The target was a DUF86 domain-containing protein from the Bacteroidota/Chlorobiota group. Its binding site spanned several helices and their adjoining loops, mixing hydrophobic side chains with many acidic ones.

Target sequence: MSKRKPDVYLQDILESIKHIQTFLDGVSENEFYKNVEKQDAVLRRLEIIGEAVKHLPEEIRENHPDIPWRQIAGIRDIIIHEYFGVTLEMIWVVTTEDILDLKTKVEELIKSNH

The starting design was a 75-residue helical minibinder: SARKERRLRLLRAVRAEFAKFADGDADARRQVRTAERAIELVSRNDDDGLAEVNEAFMEFTFEGLIILNRLKAQQ

Predicted starting complex, target first:
């Protein structure tokens, strides 16, 4: 996937969110804390989201300041080899609750760019 | 609400983690202040769909985790 229209990167973000939802479907919070493979899969998708954000045109980011683009782009730099309990709990909350808001906002962005 | 209370507990826990580094690290001191501001925002607002509260929590979570992970690795 090379540099293309912004829609390509927005679709990458949307797909990654959907994958996170699939990975966590039917997974309890306690199961997530004990399952390093699920943790790594979620973090990998978050990294893909961050990379896609870095490729978005600055205009899109400036026109939608309600999305924390800079912080999302920084996700790629997270290397969590020794998770603290609060760290995993924050990841759980974001990926099961707040990411839905991001998904909605990205869906609206895709519609408005047509 | 339980969602609001959970977010407050998490913000306070992360603030406490940053406080451990605050005497020796300006980034940690700044994150303590950032966490305090996020706590104030969440505390004052109803968590029933206030988009600004949700956005602030997500923004702090991503930035805070990045910095905390770096600080812990330096120990």
């Amino acid at each position: 996937m090379s540099k293309r229209k912004p829609d390509v990167y927005l679709q990458d973000i949307l797909e990654s969110i959907k994958h996170i939802q699939t990975f966590l479907d039917g997974v309890s919070e306690n199961e997530f804390y004990k399952n390093v493979e699920k943790q790594d899969a979620v973090l990998r998708r978050l990294e893909i989201i961050g990379e896609a954000v870095k490729h978005l045109p600055e205009e899109i980011r400036e026109n939608h300041p309600d999305i924390p683009w800079r912080q999302i782009a920084g996700i790629r730099d997270i290397i969590i080899h020794e998770y603290f309990g609060v760290t995993l709990e924050m990841i759980w909350v974001v990926t099961t609750e707040d990411i839905l808001d991001l998904k909605t906002k990205v869906e609206e962005l895709i519609k408005s760019n047509h | 609400s339980a969602r609001k209370e959970r977010r407050l507990r998490l913000l306070r826990a992360v603030r406490a983690e940053f406080a451990k580094f605050a005497d020796g690290d300006a980034d940690a001191r700044r994150q303590v202040r950032t966490a305090e501001r996020a706590i104030e925002l969440v505390s004052r607002n109803d968590d029933d769909g206030l988009a600004e509260v949700n956005e602030a929590f997500m923004e702090f979570t991503f930035e805070g985790l990045i910095i905390l992970n770096r600080l812990k690795a330096q120990q």

The binder's first helix offered arginines to the target's Glu29, Glu89, Glu97 and Asp98, while its third helix lay across the target's Gln71, Ile72, Ile75, Met90 and Val94. All structures and binding changes here were computed by a predictive model, not measured. Each round mutated the current lead, initially the starting design, and was judged against it.

The first round changed Arg6 to Gly and Leu65 to Tyr, and predicted affinity fell sharply. Arg6, in the first helix, had formed salt bridges with the target's Glu29 and Glu89, and Leu65, in the third, had rested on its Thr87. The variant could not be placed reliably. Glycine removes the charge and destabilizes helices, while tyrosine adds bulk, so either could have been responsible.

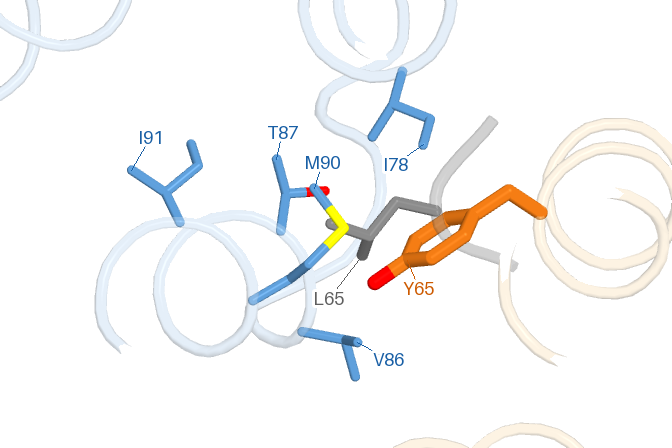
Leu65 to Tyr near the target's Thr87, Met90 and Ile91, with the old side chain gray, the new one orange and target residues blue. Each close-up shows one of several predicted models, with close polar atoms joined by dashes; the description keeps to bonds found in a majority of the models.

Arg3 to Asp with Val14 to Glu was disfavored by the calculation. Position 3 lost its salt bridge to the target's Glu97, and position 14 kept the target's Met90 but lost Val86. The binder's Arg6 also swapped the target's Glu29 and Glu89 for Glu97. Adding negative charge probably suited this acidic surface poorly.

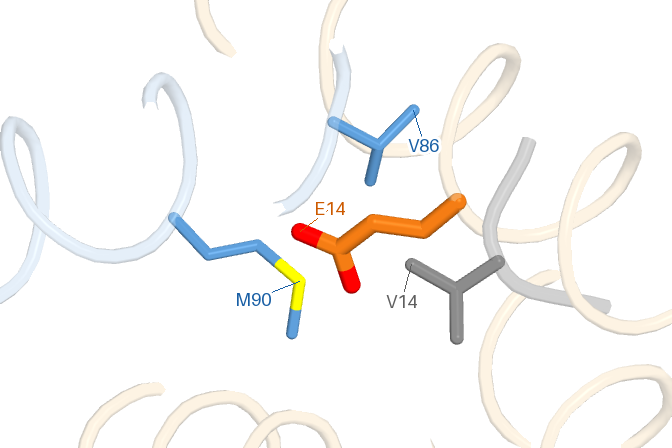
Val14 to Glu beside the target's Val86 and Met90.

Phe62 to Pro, tried alone, was predicted to be strongly deleterious. The phenylalanine had nestled among the target's Gln71, Ile72, Ile75 and Val94, and without it the model found no dependable binding arrangement. Proline likely both emptied that hydrophobic pocket and distorted the third helix.

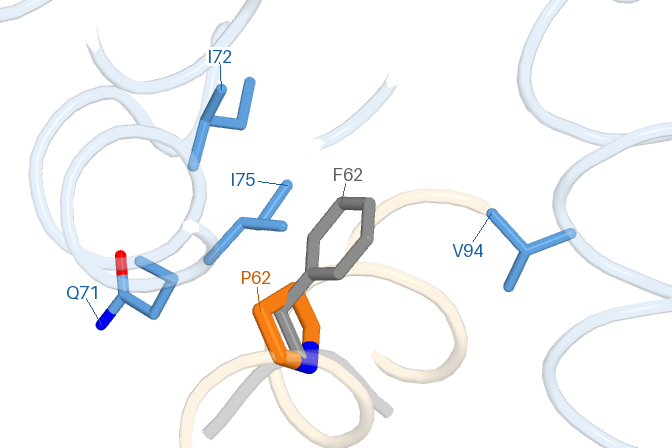
Phe62 to Pro, overlaid on the earlier design's pose, with the target's Gln71, Ile72, Ile75 and Val94.

With Glu59 to His and Phe60 to Asn, the design was expected to be a weaker binder. Histidine still touched the target's Pro68 but lost glutamate's hydrogen bond to Gln71. Asparagine, smaller and polar, gave up phenylalanine's contact with the target's Met90. The binder's Arg6 also lost its salt bridges, so the cost had several possible sources.

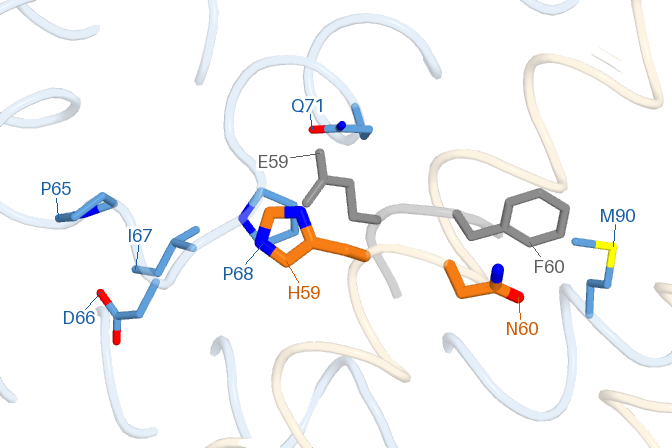
Glu59 to His and Phe60 to Asn, with the target's Pro68, Gln71 and Met90.

Next came Leu10 to Tyr and Thr61 to Met, which made the design far less likely to bind, by the model. From separate helices, both original residues had met the target's Met90, with Leu10 also touching Glu89 and Val93, and Thr61 touching Val94. No trustworthy complex emerged, perhaps because the larger side chains crowded a closely fitted patch.

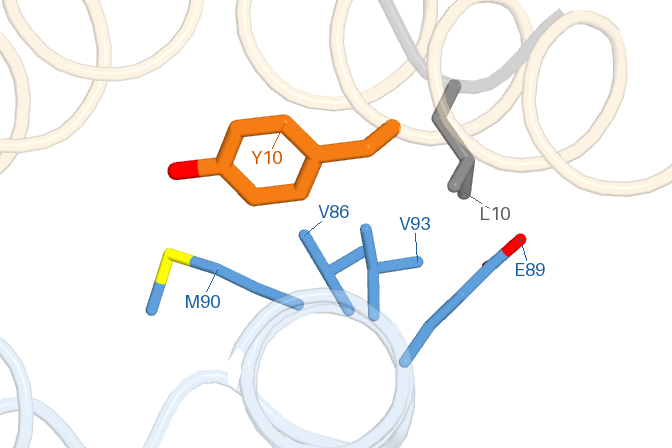
Leu10 to Tyr among the target's Val86, Glu89, Met90 and Val93.

Met58 to Gln with Phe62 to Ile was strongly disfavored by the calculation. Met58 had lain against the target's Asp98, one helical turn from Phe62, and the variant's position on the target was uncertain. Isoleucine is hydrophobic but shorter than phenylalanine and may have underfilled the pocket, although the accompanying glutamine could also have contributed.

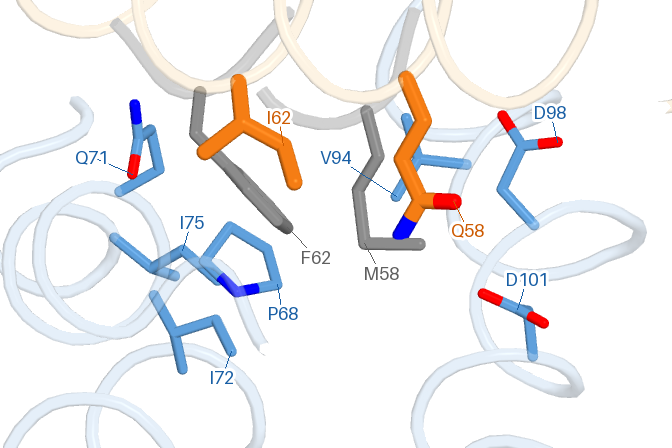
Met58 to Gln and Phe62 to Ile, with the target's Gln71, Ile75, Val94 and Asp98.

When round seven changed Arg6 to Gln and Leu65 to Gln, predicted affinity fell. Gln6 still reached the target's Glu29 and Glu89, but through neutral hydrogen bonds in place of salt bridges. Gln65 hydrogen-bonded to the target's Thr87 and touched Tyr83. These polar contacts apparently did not make up for the lost charge, the lost hydrophobicity, or both.

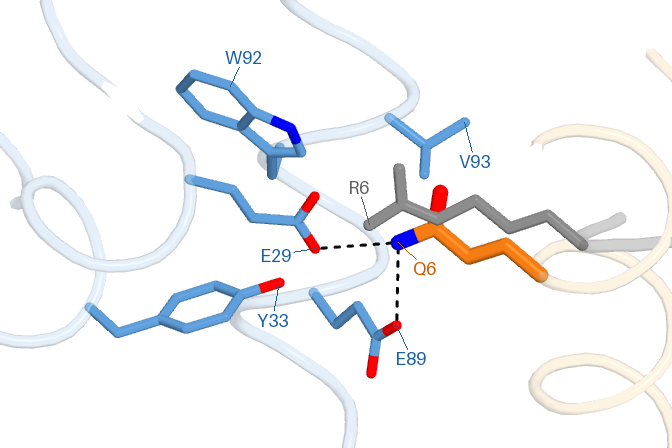
Arg6 to Gln with the target's Glu29, Glu89 and Val93.

Glu17 to Asp was predicted to be neutral, and the current lead was retained. Neither residue held a lasting contact with the target from this spot in the first helix, so shortening the side chain while keeping its charge presumably mattered little.

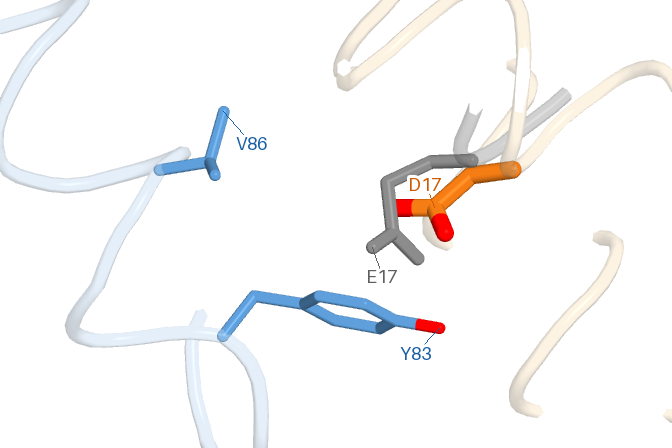
Glu17 to Asp near the target's Tyr83 and Val86.

Leu65 to Lys, on its own, was expected to give a much weaker binder. Leucine had packed against the target's Thr87, whereas the lysine variant had no reliable placement. Despite the target's many acids, this particular spot seemed to prefer a nonpolar side chain.

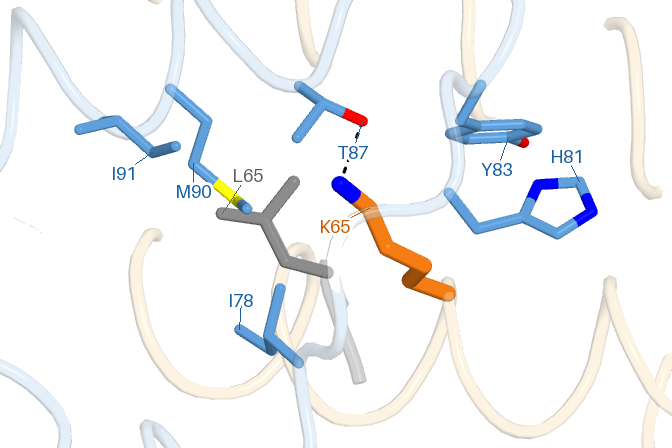
Leu65 to Lys with the target's Ile78, Thr87, Met90 and Ile91.

Asn69 to Gln was predicted to be beneficial. Near the end of the third helix, asparagine had hydrogen-bonded to the backbone of the target's Ile79 and touched Ile79 and Ile80. Glutamine bonded to the backbone of both Asp77 and Ile79, and packed against Ile78 and Ile79. Its extra methylene probably let the same amide reach more of this target loop. The binder's Phe62 also gained contact with the target's Leu46. This variant became the current lead.

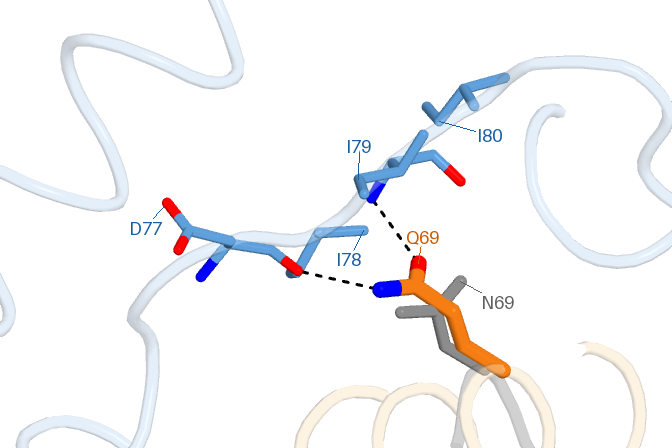
Asn69 to Gln beside the target's Asp77, Ile78, Ile79 and Ile80.

Round eleven combined Val14 to Ala with Glu55 to His, and predicted affinity rose sharply. Valine had packed on the target's Met90, which alanine only grazed. Glu55 had touched the target's Pro68, whereas histidine lay along Asp66, Ile67 and Pro68 and hydrogen-bonded to the Asp66 backbone. Removing a negative charge beside that aspartate may have helped, as may a smaller residue at 14, but the two were not tested separately. Although the binder's Gln69 lost its hold on the target's Ile79, both mutations were carried forward with it into the current lead.

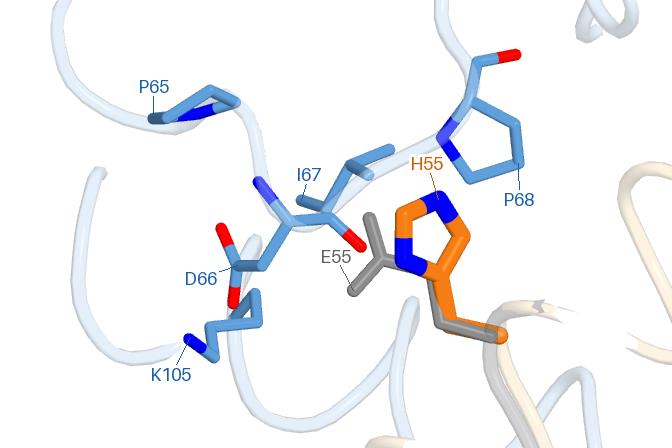
Glu55 to His beside the target's Asp66, Ile67 and Pro68.

Arg7 to Tyr with Glu63 to Met left predicted affinity about unchanged and was not kept. Tyrosine traded salt bridges with the target's Glu97 and Asp98 for packing on Val93 and a hydrogen bond to Asp98. Methionine lost glutamate's salt bridge to the target's Arg70 but still touched Gln71. The binder's Arg3 picked up a salt bridge to the target's Asp98, possibly offsetting some of the loss.

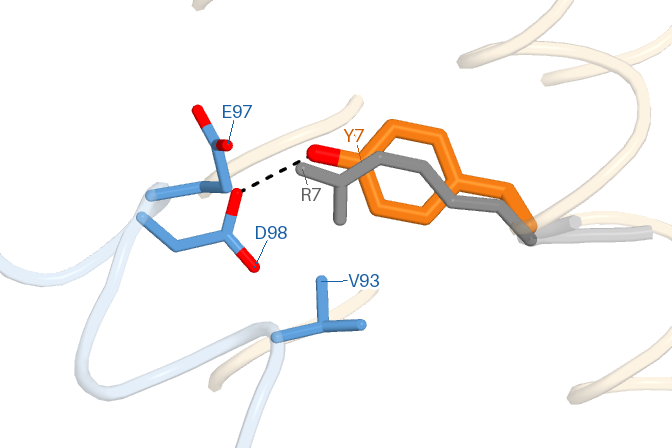
Arg7 to Tyr with the target's Val93, Glu97 and Asp98.

Phe57 to Tyr and Leu68 to Tyr, both in the third helix, made the design much less likely to bind, by the model. Tyr57 kept the target's Met90, Val93 and Val94, and Tyr68 added Phe84 to an existing contact with the target's Tyr83. Those contacts did not explain the drop. Elsewhere, the binder's Arg7 lost the target's Glu97 and its Asn54 lost Asp98 and Asp101, and a hydroxyl at 57 may have sat poorly in nonpolar surroundings.

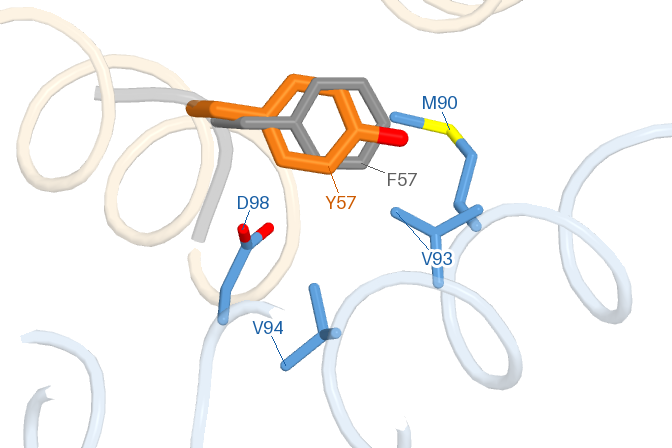
Phe57 to Tyr with the target's Met90, Val93, Val94 and Asp98.

Met58 to His with Phe62 to Val was predicted to be strongly deleterious. Histidine gained a hydrogen bond to the target's Asp98 but lost Val94. Valine touched only the target's Gln71 and Gly74, leaving behind Leu46, Ile72, Ile75 and Val94. The vacated pocket was a likely cause, consistent with the earlier replacements of Phe62.

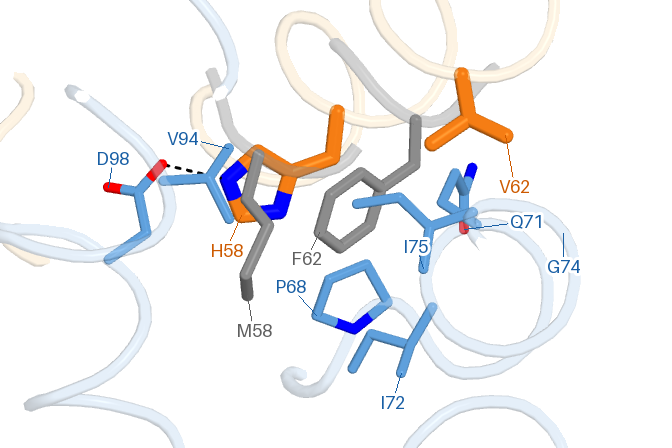
Met58 to His and Phe62 to Val, with the target's Gln71, Ile72, Ile75, Val94 and Asp98.

After Glu63 to Thr alone, predicted affinity fell steeply. Threonine lost the salt bridge to the target's Arg70 and scarcely reached Gln71. Since the Met63 variant had lacked that bridge without a net penalty, charge was probably not the whole explanation. A long, helix-friendly side chain that covers Gln71 may have mattered more.

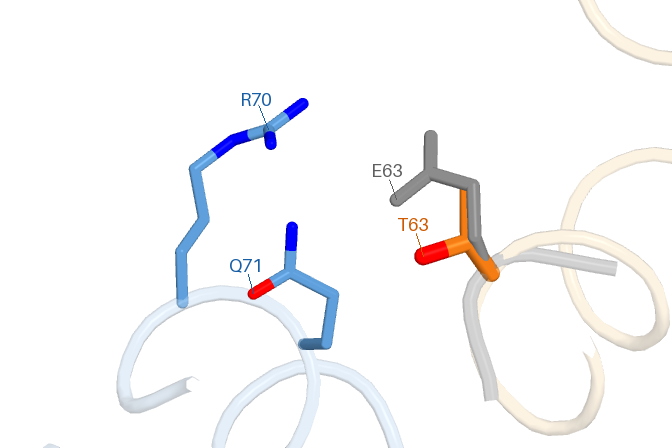
Glu63 to Thr with the target's Arg70 and Gln71.

Arg3 to Val with Leu65 to Trp was expected to give a far weaker binder, and it was discarded. In the current lead, Arg3 only brushed the target's Glu97, while Leu65 packed on its Ile91. The model could not settle on a complex. Tryptophan's bulk was the likelier culprit, though it was not tested alone.

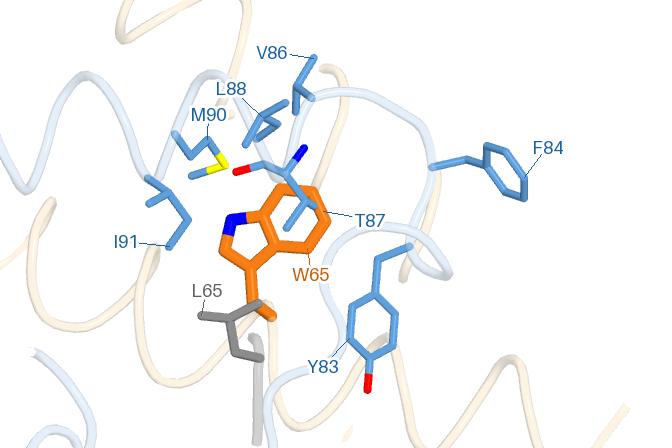
Leu65 to Trp, overlaid on the earlier design's pose, with the target's Thr87, Met90 and Ile91.

The best design overall came from round eleven and carried Val14 to Ala, Glu55 to His and Asn69 to Gln. It had a confidently modelled interface and was expected to be a much stronger binder than the starting design.

Final sequence: SARKERRLRLLRAARAEFAKFADGDADARRQVRTAERAIELVSRNDDDGLAEVNHAFMEFTFEGLIILQRLKAQQ

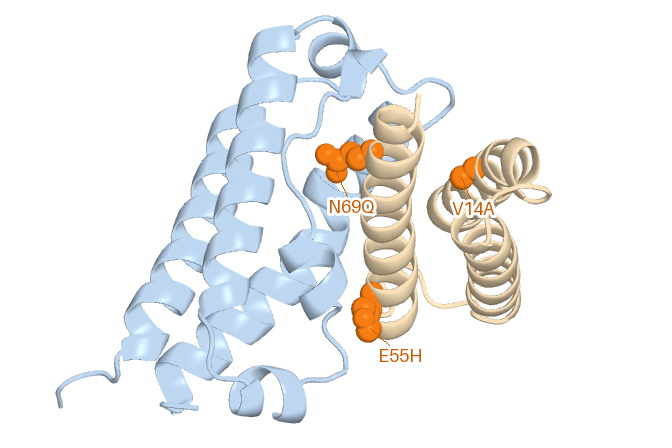
The whole final complex, with the target pale blue, the binder pale orange and the side chains that differ from the start as orange spheres.

For this target, the predictions favored a closely fitted hydrophobic center: binder Phe62 in the pocket formed by the target's Leu46, Ile72, Ile75 and Val94, and Leu65 against its Ile91. They also supported keeping binder Leu10, Phe57, Phe60 and Thr61 around the target's Met90, and Met58 beside them, though these were only changed in pairs. Around that center, they favored arginine at 6 facing the target's acids, glutamate at 59 and a long side chain at 63 against its Gln71, and side chains able to hydrogen-bond to its loop backbones, namely glutamine at 69 and histidine at 55, the latter paired with alanine at 14. They argued against smaller residues at 62, polar, charged or bulky aromatic residues at 65, threonine at 63, and added acids on the first helix's binding face.